A protein surface that mixes charged side chains with exposed hydrocarbon poses a double problem: a partner must cover the nonpolar parts without stranding the charges away from water. The target here, a lysozyme inhibitor LprI-like N-terminal domain-containing protein from Pseudomonas, offers such a surface. Across its helices and an adjoining loop, leucines and aromatic rings lie among lysines, arginines and aspartates.

The target sequence is: MKINFRFVLVLASLYFLPAHAECINSGTSQEVDECAKAEKNTADARLNGSYKKLIARAQGQYRSDARLGDEFKAKLKDSQRAWLRLRDTNCPLEAFEIEVGQAAYLTTINNCVAGMSLERAAYLDKLLPDI

The starting design, a minibinder of 69 residues, is: MRLSLEEIARRYMEERGLSEQEQDYFLVYFDGFFLFDPDPEELSDEELERYLEEAYRKMERELERQRNR

Structure prediction before any mutation:
């Protein structure tokens, strides 16, 4: 009753959809754009939180040397200003091939801003680590 | 108590009749200023007005560049 078994190697390719692909898989281009703006706002809030936490860590670590604490904060502010200039020149580069006036242009800008803000937040979180 | 940054920006854009596209570009630039000023509520009204005006000028330059392409 049993048929001869041939080894049939079924390569089940597990296609993995990223958890952050919801904006890409939204319906209309308007819905994708609104999602990208929301992602930008969330990422910027995360970065602002990381920046404030780093300031607090610096205040704690340099409590006995206010001059060194002030220098750290001044350098951090300068670094953030430079990073913002990088963001604002980089994101148009990522959108360069998209025809201006298309919804995809602004969506790409907002996704780029969101991605850069999350990356910057993660970087700031590593400075002055606790023990 | 001062209005939120969101409400301040919204009123600024409404007073100037910005389109939805213009508002989107304006907010990219305006929101960026608060990534290195951790206490925006401590800004004077004059300092905040300068940020609003700078964001507006950046928006205008971007949109002018797009029209000339």
């Amino acid at each position: 009753m049993k048929i001869n078994f041939r080894f049939v190697l079924v390569l089940a390719s597990l296609y993995f959809l990223p958890a952050h692909a919801e904006c890409i898989n939204s319906g209309t281009s308007q819905e994708v754009d609104e999602c990208a703006k929301a992602e930008k706002n969330t990422a910027d809030a995360r970065l602002n939180g990381s920046y404030k936490k780093l300031i607090a860590r610096a205040q704690g670590q340099y409590r006995s040397d206010a001059r060194l604490g002030d220098e750290f904060k001044a350098k951090l502010k300068d670094s953030q200003r430079a990073w913002l200039r990088l963001r604002d020149t980089n994101c148009p580069l990522e959108a360069f091939e998209i025809e201006v006036g298309q919804a995809a242009y602004l969506t790409t800008i907002n996704n780029c801003v969101a991605g850069m803000s999350l990356e910057r937040a993660a970087y700031l979180d590593k400075l002055l680590p606790d023990i | 108590m001062r209005l939120s940054l969101e409400e301040i920006a919204r009123r600024y854009m409404e007073e100037r009749g910005l389109s939805e596209q213009e508002q989107d570009y304006f907010l990219v630039y305006f929101d960026g200023f608060f990534l290195f000023d951790p206490d925006p509520e401590e800004l004077s009204d004059e300092e905040l007005e300068r940020y609003l005006e700078e964001a507006y000028r950046k928006m205008e330059r971007e949109l002018e560049r797009q029209r000339n392409r």

All structures and binding outcomes described here come from a predictive model, and none has been measured.

The starting binder lays its second helix across the site, with further contacts from the following loop and the third helix. Each step makes one or two replacements in the template, meaning the best binder design so far.

The first step is F36→D, and the variant is expected to bind far more weakly than the template. In the binder's second helix, F36 rests against the target's K77, Q80, R81 and L84. With aspartate there, the model finds no dependable placement for the binder. Although three of those neighbors end in polar groups, their methylene stems can join the leucine in forming a nonpolar surface, which a short, strongly hydrated carboxylate probably covers poorly. The template is unchanged.

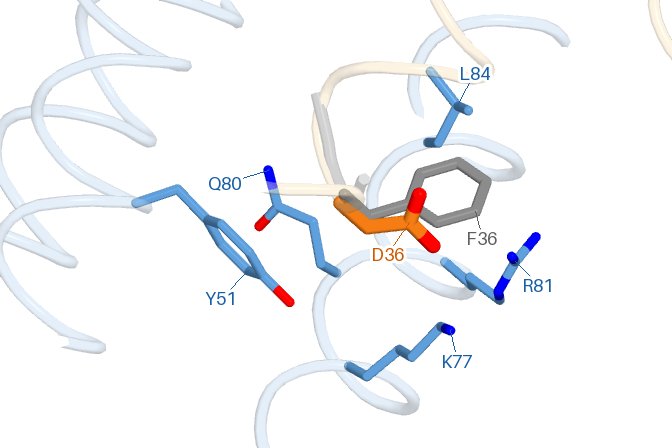
The binder's F36→D replacement, old side chain in gray and new in orange, is shown with target residues Y51, K77, Q80, R81 and L84 in blue. Only one of the repeated predictions is pictured each time, with dashes for its possible hydrogen bonds; the discussion ignores those that don't recur across predictions.

Per the model, binding after G32→Y moves sharply downward from that of the template. G32, one helical turn before position 36, only grazes the target's L84 and R87, and the tyrosine variant has no reliable bound arrangement. Sparse contact at a glycine can look like a cavity waiting to be filled, but it can also mean that the backbone itself lies close to the partner. The second reading seems the better one here, and glycine stays.

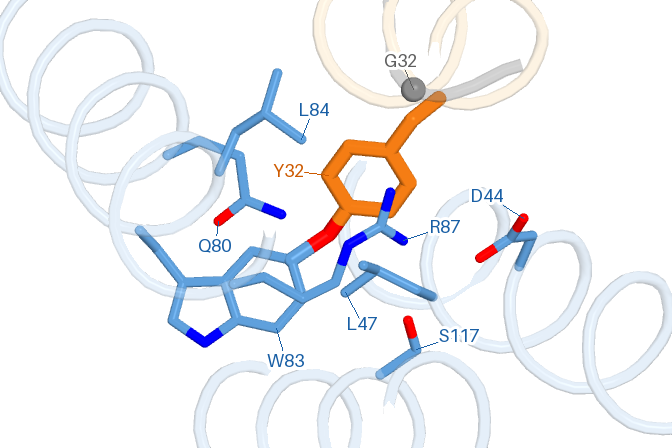
G32→Y is shown among target residues including L47, W83, L84 and R87.

D24→N is likely, by prediction, to be neutral for binding. Early in the second helix, D24 forms a salt bridge with the target's K37 and leans on L106, but it also lies near the like charge of the target's D33. Asparagine gives up both attraction and repulsion, keeps L106 and forms a hydrogen bond to the target's N110. Meanwhile the binder's E20 takes over the pairing with K37, along with the proximity to D33, and some contacts of binder residues L35, F36 and P38 lapse. These exchanges appear to cancel, and the template keeps D24.

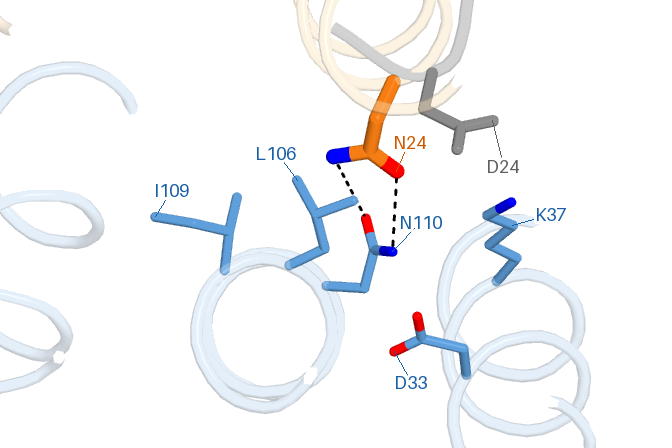
D24→N is shown with the target's D33, K37, L106 and N110.

The G32→S variant's modelled affinity is seemingly far lower than the template's. Where glycine sits lightly against the target's L84 and R87, serine leaves no trustworthy complex to inspect. Since serine is much smaller than tyrosine, the result suggests that even a modest side chain is too much for this spot. It is not carried forward.

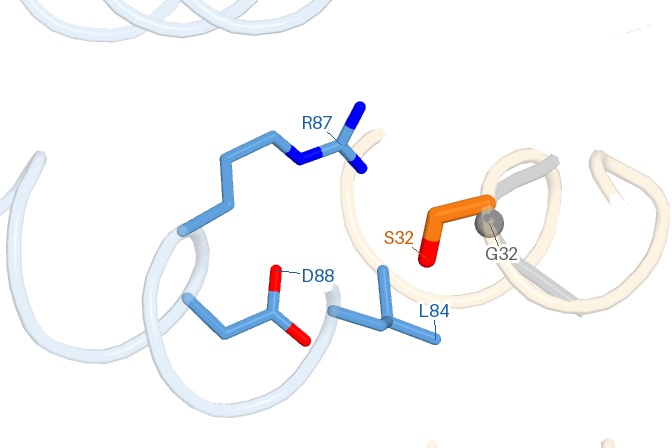
G32→S is shown beside the target's L84, R87 and D88.

The Y25→M change is predicted to help binding greatly. Y25, in the second helix, lies against the target's Y105 and L106, and methionine keeps both while also reaching V100. New contacts appear along the helix, between binder Q21 and target G101, binder V28 and target I109, and binder F33 and target L84. A slim, flexible thioether may fit this nonpolar patch more easily than a rigid phenol, letting the whole helix settle. The variant becomes the template.

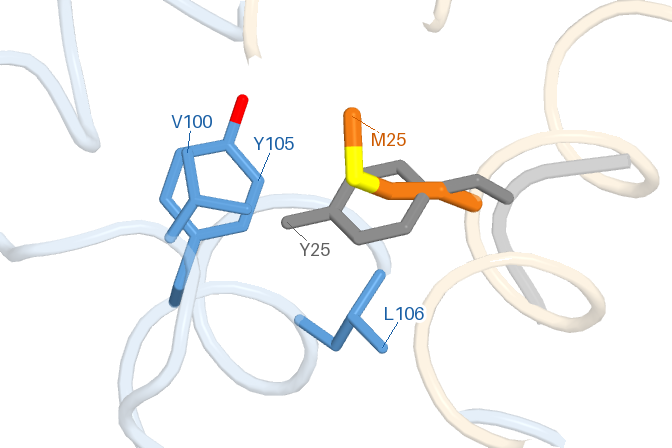
Y25→M is shown with the target's V100, Y105 and L106.

For E62→H, the computed result is weaker binding. At this third-helix position, glutamate and histidine both touch the target's P92 and form a hydrogen bond to Y105, so the local contacts do not explain the loss. Elsewhere, the binder's M25 parts from the target's V100 and Y105, and its E20 approaches the like charge of the target's E34. Those shifts may outweigh a new contact between binder R69 and target F96. E62 is retained.

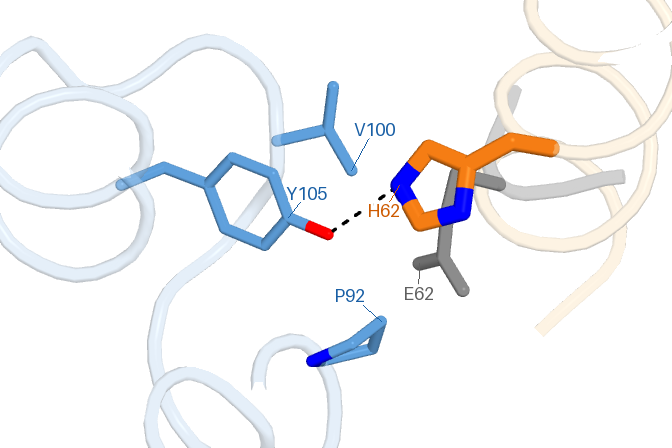
E62→H is shown with the target's P92, V100 and Y105.

The variant combining D24→E and Q66→V is expected to bind on par with the template. The longer acid at position 24 touches the target's K37 and L106, but loses the salt bridge and lies near the target's D33. In the third helix, valine keeps Q66's contact with the target's V100 while giving up E99 and a hydrogen bond to the backbone of I98. Neither polar link seems essential, although opposing effects could be hidden within the pair. Neither replacement is adopted.

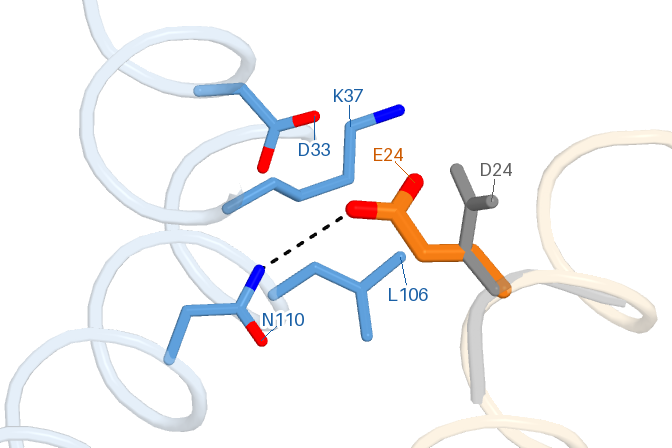
D24→E is shown with the target's D33, K37, L106 and N110.

According to the model, G32→A sends binding steeply downward. Like glycine, alanine makes only glancing contact with the target's L84 and R87, but the interface suffers on both sides of it. Binder V28 loses its backbone hydrogen bond to R87, binder F33 leaves L84, and binder L35 leaves the target's W83. A single methyl group apparently wedges the helix away, an inference that also fits serine and tyrosine. The template keeps its glycine.

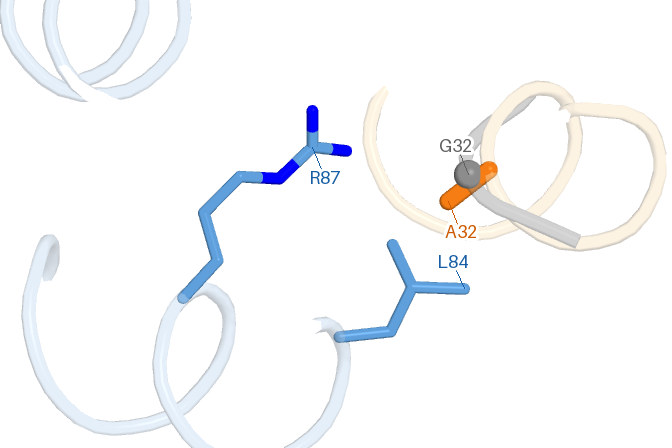
G32→A is shown next to the target's L84 and R87.

L35→W together with K58→Y is predicted to be highly detrimental to binding. Near the end of the second helix, L35 nestles among the target's D44, L47 and W83 and makes a backbone hydrogen bond to Q80, whereas tryptophan merely brushes D44 and N48. In the third helix, tyrosine preserves K58's contact with the target's D88 but cannot preserve the salt bridge. Either an oversized ring or a lost ion pair could be responsible, and this step cannot separate them. Both replacements are dropped.

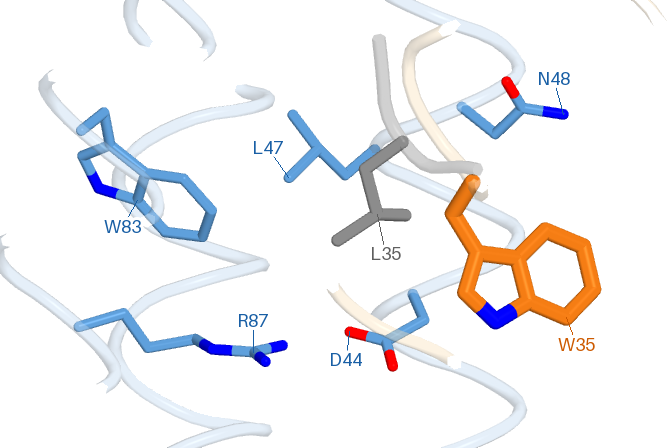
L35→W is shown with the target's D44, L47, N48 and W83.

With L35→F alone, the computed affinity appears lower than the template's. Phenylalanine keeps all of leucine's contacts and adds the target's N48, so a simple inventory does not account for the decline. Shape may matter more, with a branched aliphatic group suiting the recess beside the target's L47 and W83 better than a flat ring does. Leucine remains.

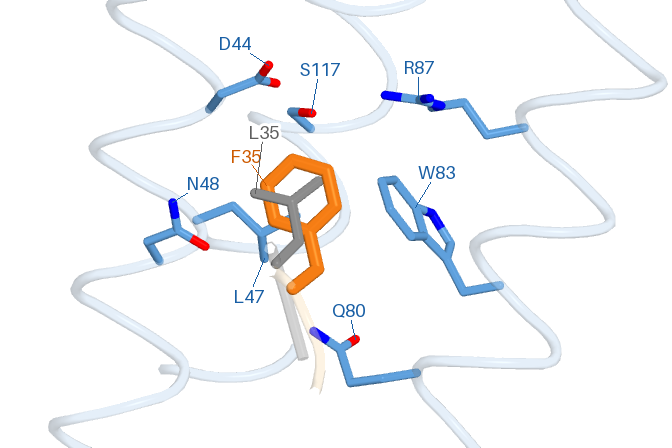
L35→F is shown among target residues including D44, L47, N48 and W83.

The V28→R change hurts predicted binding severely. Arginine preserves this second-helix position's backbone hydrogen bond to the target's R87 and its contact with I109, but the binder's M25 comes away from the target's V100, Y105 and L106. A long cationic side chain may be hard to accommodate between an isoleucine and another arginine, disturbing the helix a turn away. The template stands.

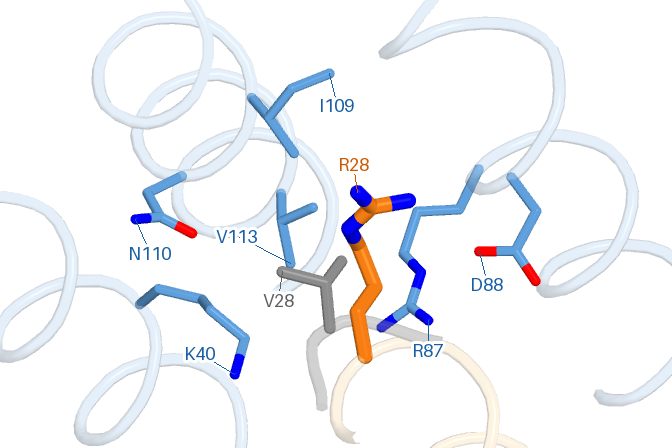
V28→R is shown with target residues including K40, R87, D88 and I109.

For L35→P with P38→R, the computation gives much weaker binding. In the template, L35 fills the recess by the target's L47 and W83, and P38, in the following loop, lies on the target's Y51 and K52. The variant cannot be placed with any assurance. Proline lacks the amide hydrogen that a helix normally uses, while arginine would loosen the loop and bring positive charge toward K52. Either could do harm, and neither is kept.

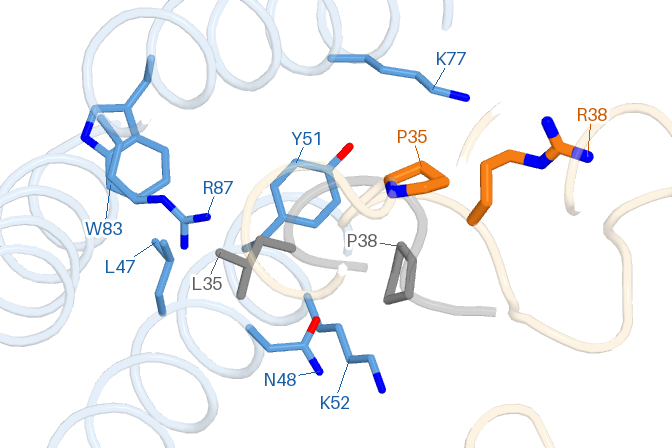
L35→P and P38→R are shown laid onto the template's pose, near target residues including L47, Y51, K52 and W83.

The V28→Y variant will presumably bind more weakly than the template, the model indicates. Tyrosine keeps valine's contacts, adds hydrogen bonds to the backbone of the target's R87 and D88, and spreads over R87, C91, P92 and V113. However, binder M25 loses the target's Y105 and L106, and binder E62 loses P92. The large ring seems to win its contacts at its neighbors' expense, so it is not adopted.

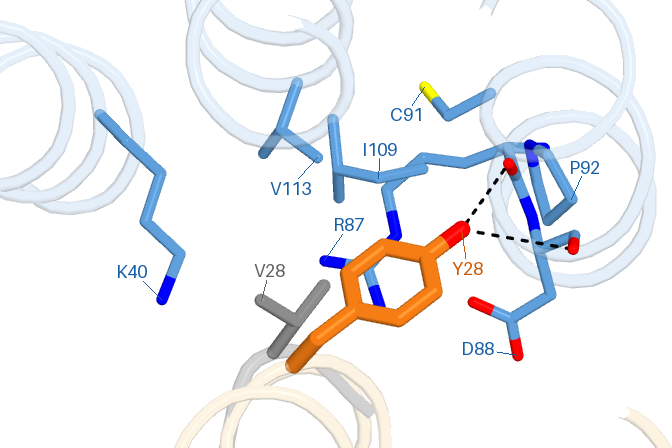
V28→Y is shown with target residues including R87, D88, C91, P92, I109 and V113.

Per the model, binding after Q66→R moves neither up nor down. Glutamine forms a hydrogen bond to the backbone of the target's I98 and touches E99 and V100. Arginine bonds to the backbones of both F96 and I98 and lies along F96, I98 and V100, while the binder's M25 slips from V100 and L106. Gains may offset losses, or hydrogen bonds to this loop may be worth little more than those to water. The template keeps Q66.

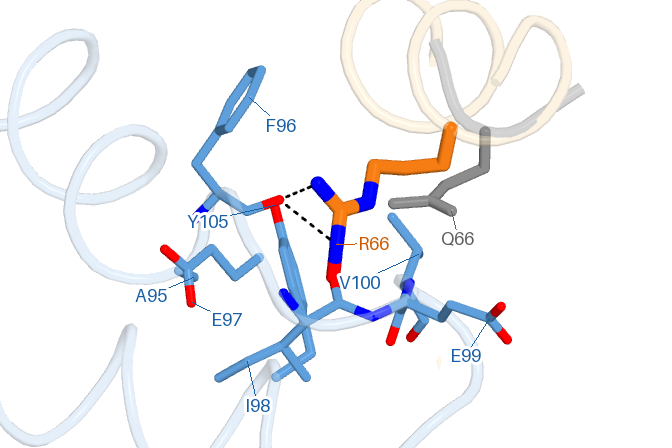
Q66→R is shown beside target residues including F96, I98, E99 and V100.

F36→L is likely, on the model's evidence, to be strongly beneficial for binding. In the current template, F36 touches the target's Y51, K77, Q80, R81 and L84 and makes a backbone hydrogen bond to Y51. Leucine confines itself to Q80, R81 and L84. Elsewhere, binder D39 gains a salt bridge with target K52 and binder Q66 a hydrogen bond to the backbone of target V100, while binder E62 shifts its packing from P92 to Y105 and binder M25 loses L106. Read alongside the aspartate result, this suggests that position 36 needs nonpolar character, and that a smaller group lets the adjoining loop seat better. This variant becomes the template.

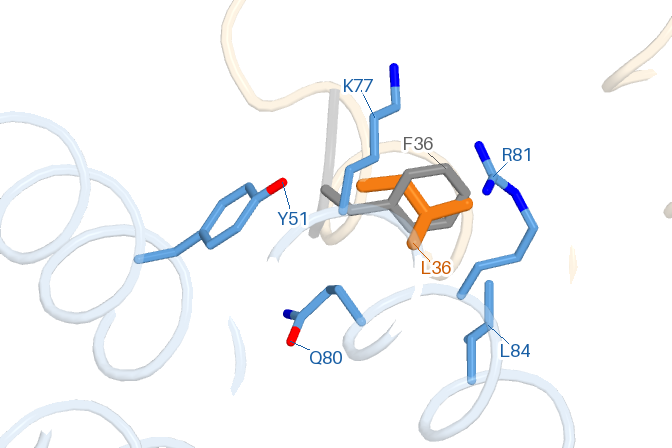
F36→L is shown with the target's Y51, K77, Q80, R81 and L84.

With D24→Q and Y29→D together, the modelled affinity is seemingly far below the template's. Glutamine keeps the target's L106 but loses both the salt bridge to K37 and the repulsion from D33. In the middle of the second helix, Y29 rests against the target's D88, and aspartate turns that contact into a meeting of like charges. Because earlier replacements at position 24 are tolerated, suspicion falls on the new aspartate, though no variant isolates it. The pair is discarded.

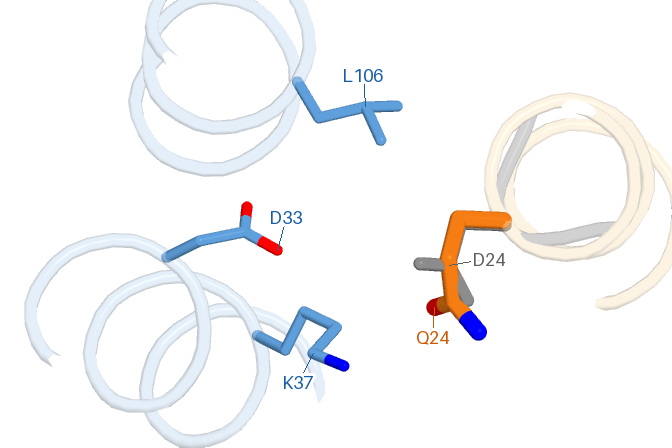
D24→Q is shown with the target's D33, K37 and L106.

The combined V28→I and F34→L change is predicted to help binding. Isoleucine keeps valine's backbone hydrogen bond to the target's R87 and its contact with I109. Farther along the helix, F34 only skims the target's N48, and leucine makes no lasting contact at all. The gains appear in the binder's loop, where D37 and P38 form backbone hydrogen bonds to N48 and P38 reaches the target's I55, although binder residues D24, E62 and L63 shed some packing. Removing the ring may let the loop approach, or isoleucine may adjust the seating of the helix, so the credit belongs to the pair. Both enter the template.

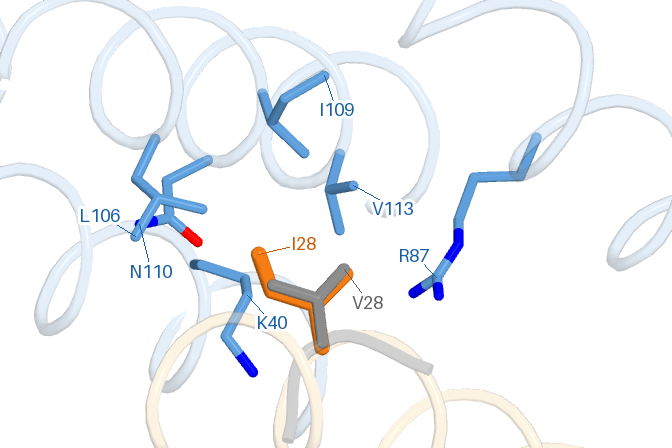
V28→I is shown with target residues including R87, L106, I109 and V113.

For Y29→K, computed binding is essentially unaltered. Tyrosine lies against the target's D88, whereas lysine makes only slight contact with R87 and D88, and the binder's M25 regains the target's L106. No salt bridge forms despite the complementary charge, perhaps because the flexible lysine is equally well satisfied in water. The template keeps Y29.

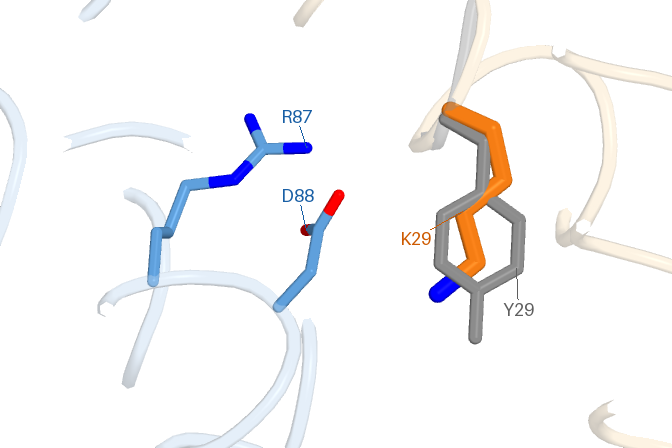
Y29→K is shown beside the target's R87 and D88.

The best design overall carries Y25→M, V28→I, F34→L and F36→L. It is predicted to bind far better than the starting design, and its interface is modelled with confidence.

Its sequence is: MRLSLEEIARRYMEERGLSEQEQDMFLIYFDGFLLLDPDPEELSDEELERYLEEAYRKMERELERQRNR

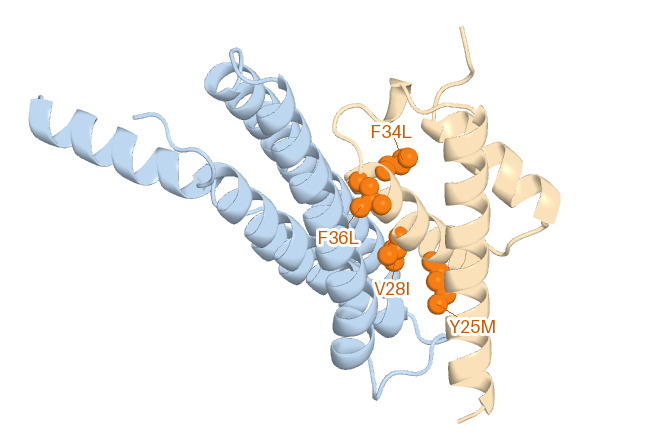
The whole final complex is shown with the target in pale blue, the binder in pale orange and the side chains that differ from the start as orange spheres.

The predictions favor a binder whose second helix lies close to the target and presents nonpolar side chains of moderate size. They favor glycine at position 32, opposite the target's L84 and R87, leucine at 35 against L47 and W83, and leucine at 36 against Q80, R81 and L84. Position 28 suits a branched aliphatic residue beside the target's I109, with isoleucine favored in company with leucine at 34. Methionine is preferred to tyrosine at 25, although its own contacts vary and are not prominent in the final complex.

Around this core, the favored design pairs binder D24, D31, D37 and D39 with the target's K37, K40, K77 and K52, respectively, and binder K58 with target D88. It also rests binder P38 on the target's Y51, K52 and I55. Most of these links are not tested singly. Glutamate is preferred to histidine at binder position 62, while positions 24, 29 and 66 tolerate some variation. The predictions argue against any side chain at 32, aromatic rings at 28, 35 and 36, arginine at 28 and aspartate at 36, and, less certainly, against proline at 35 or an acid at 29 facing the target's D88. On this surface, extra contacts at one position seem to count for less than the fit of the helix as a whole.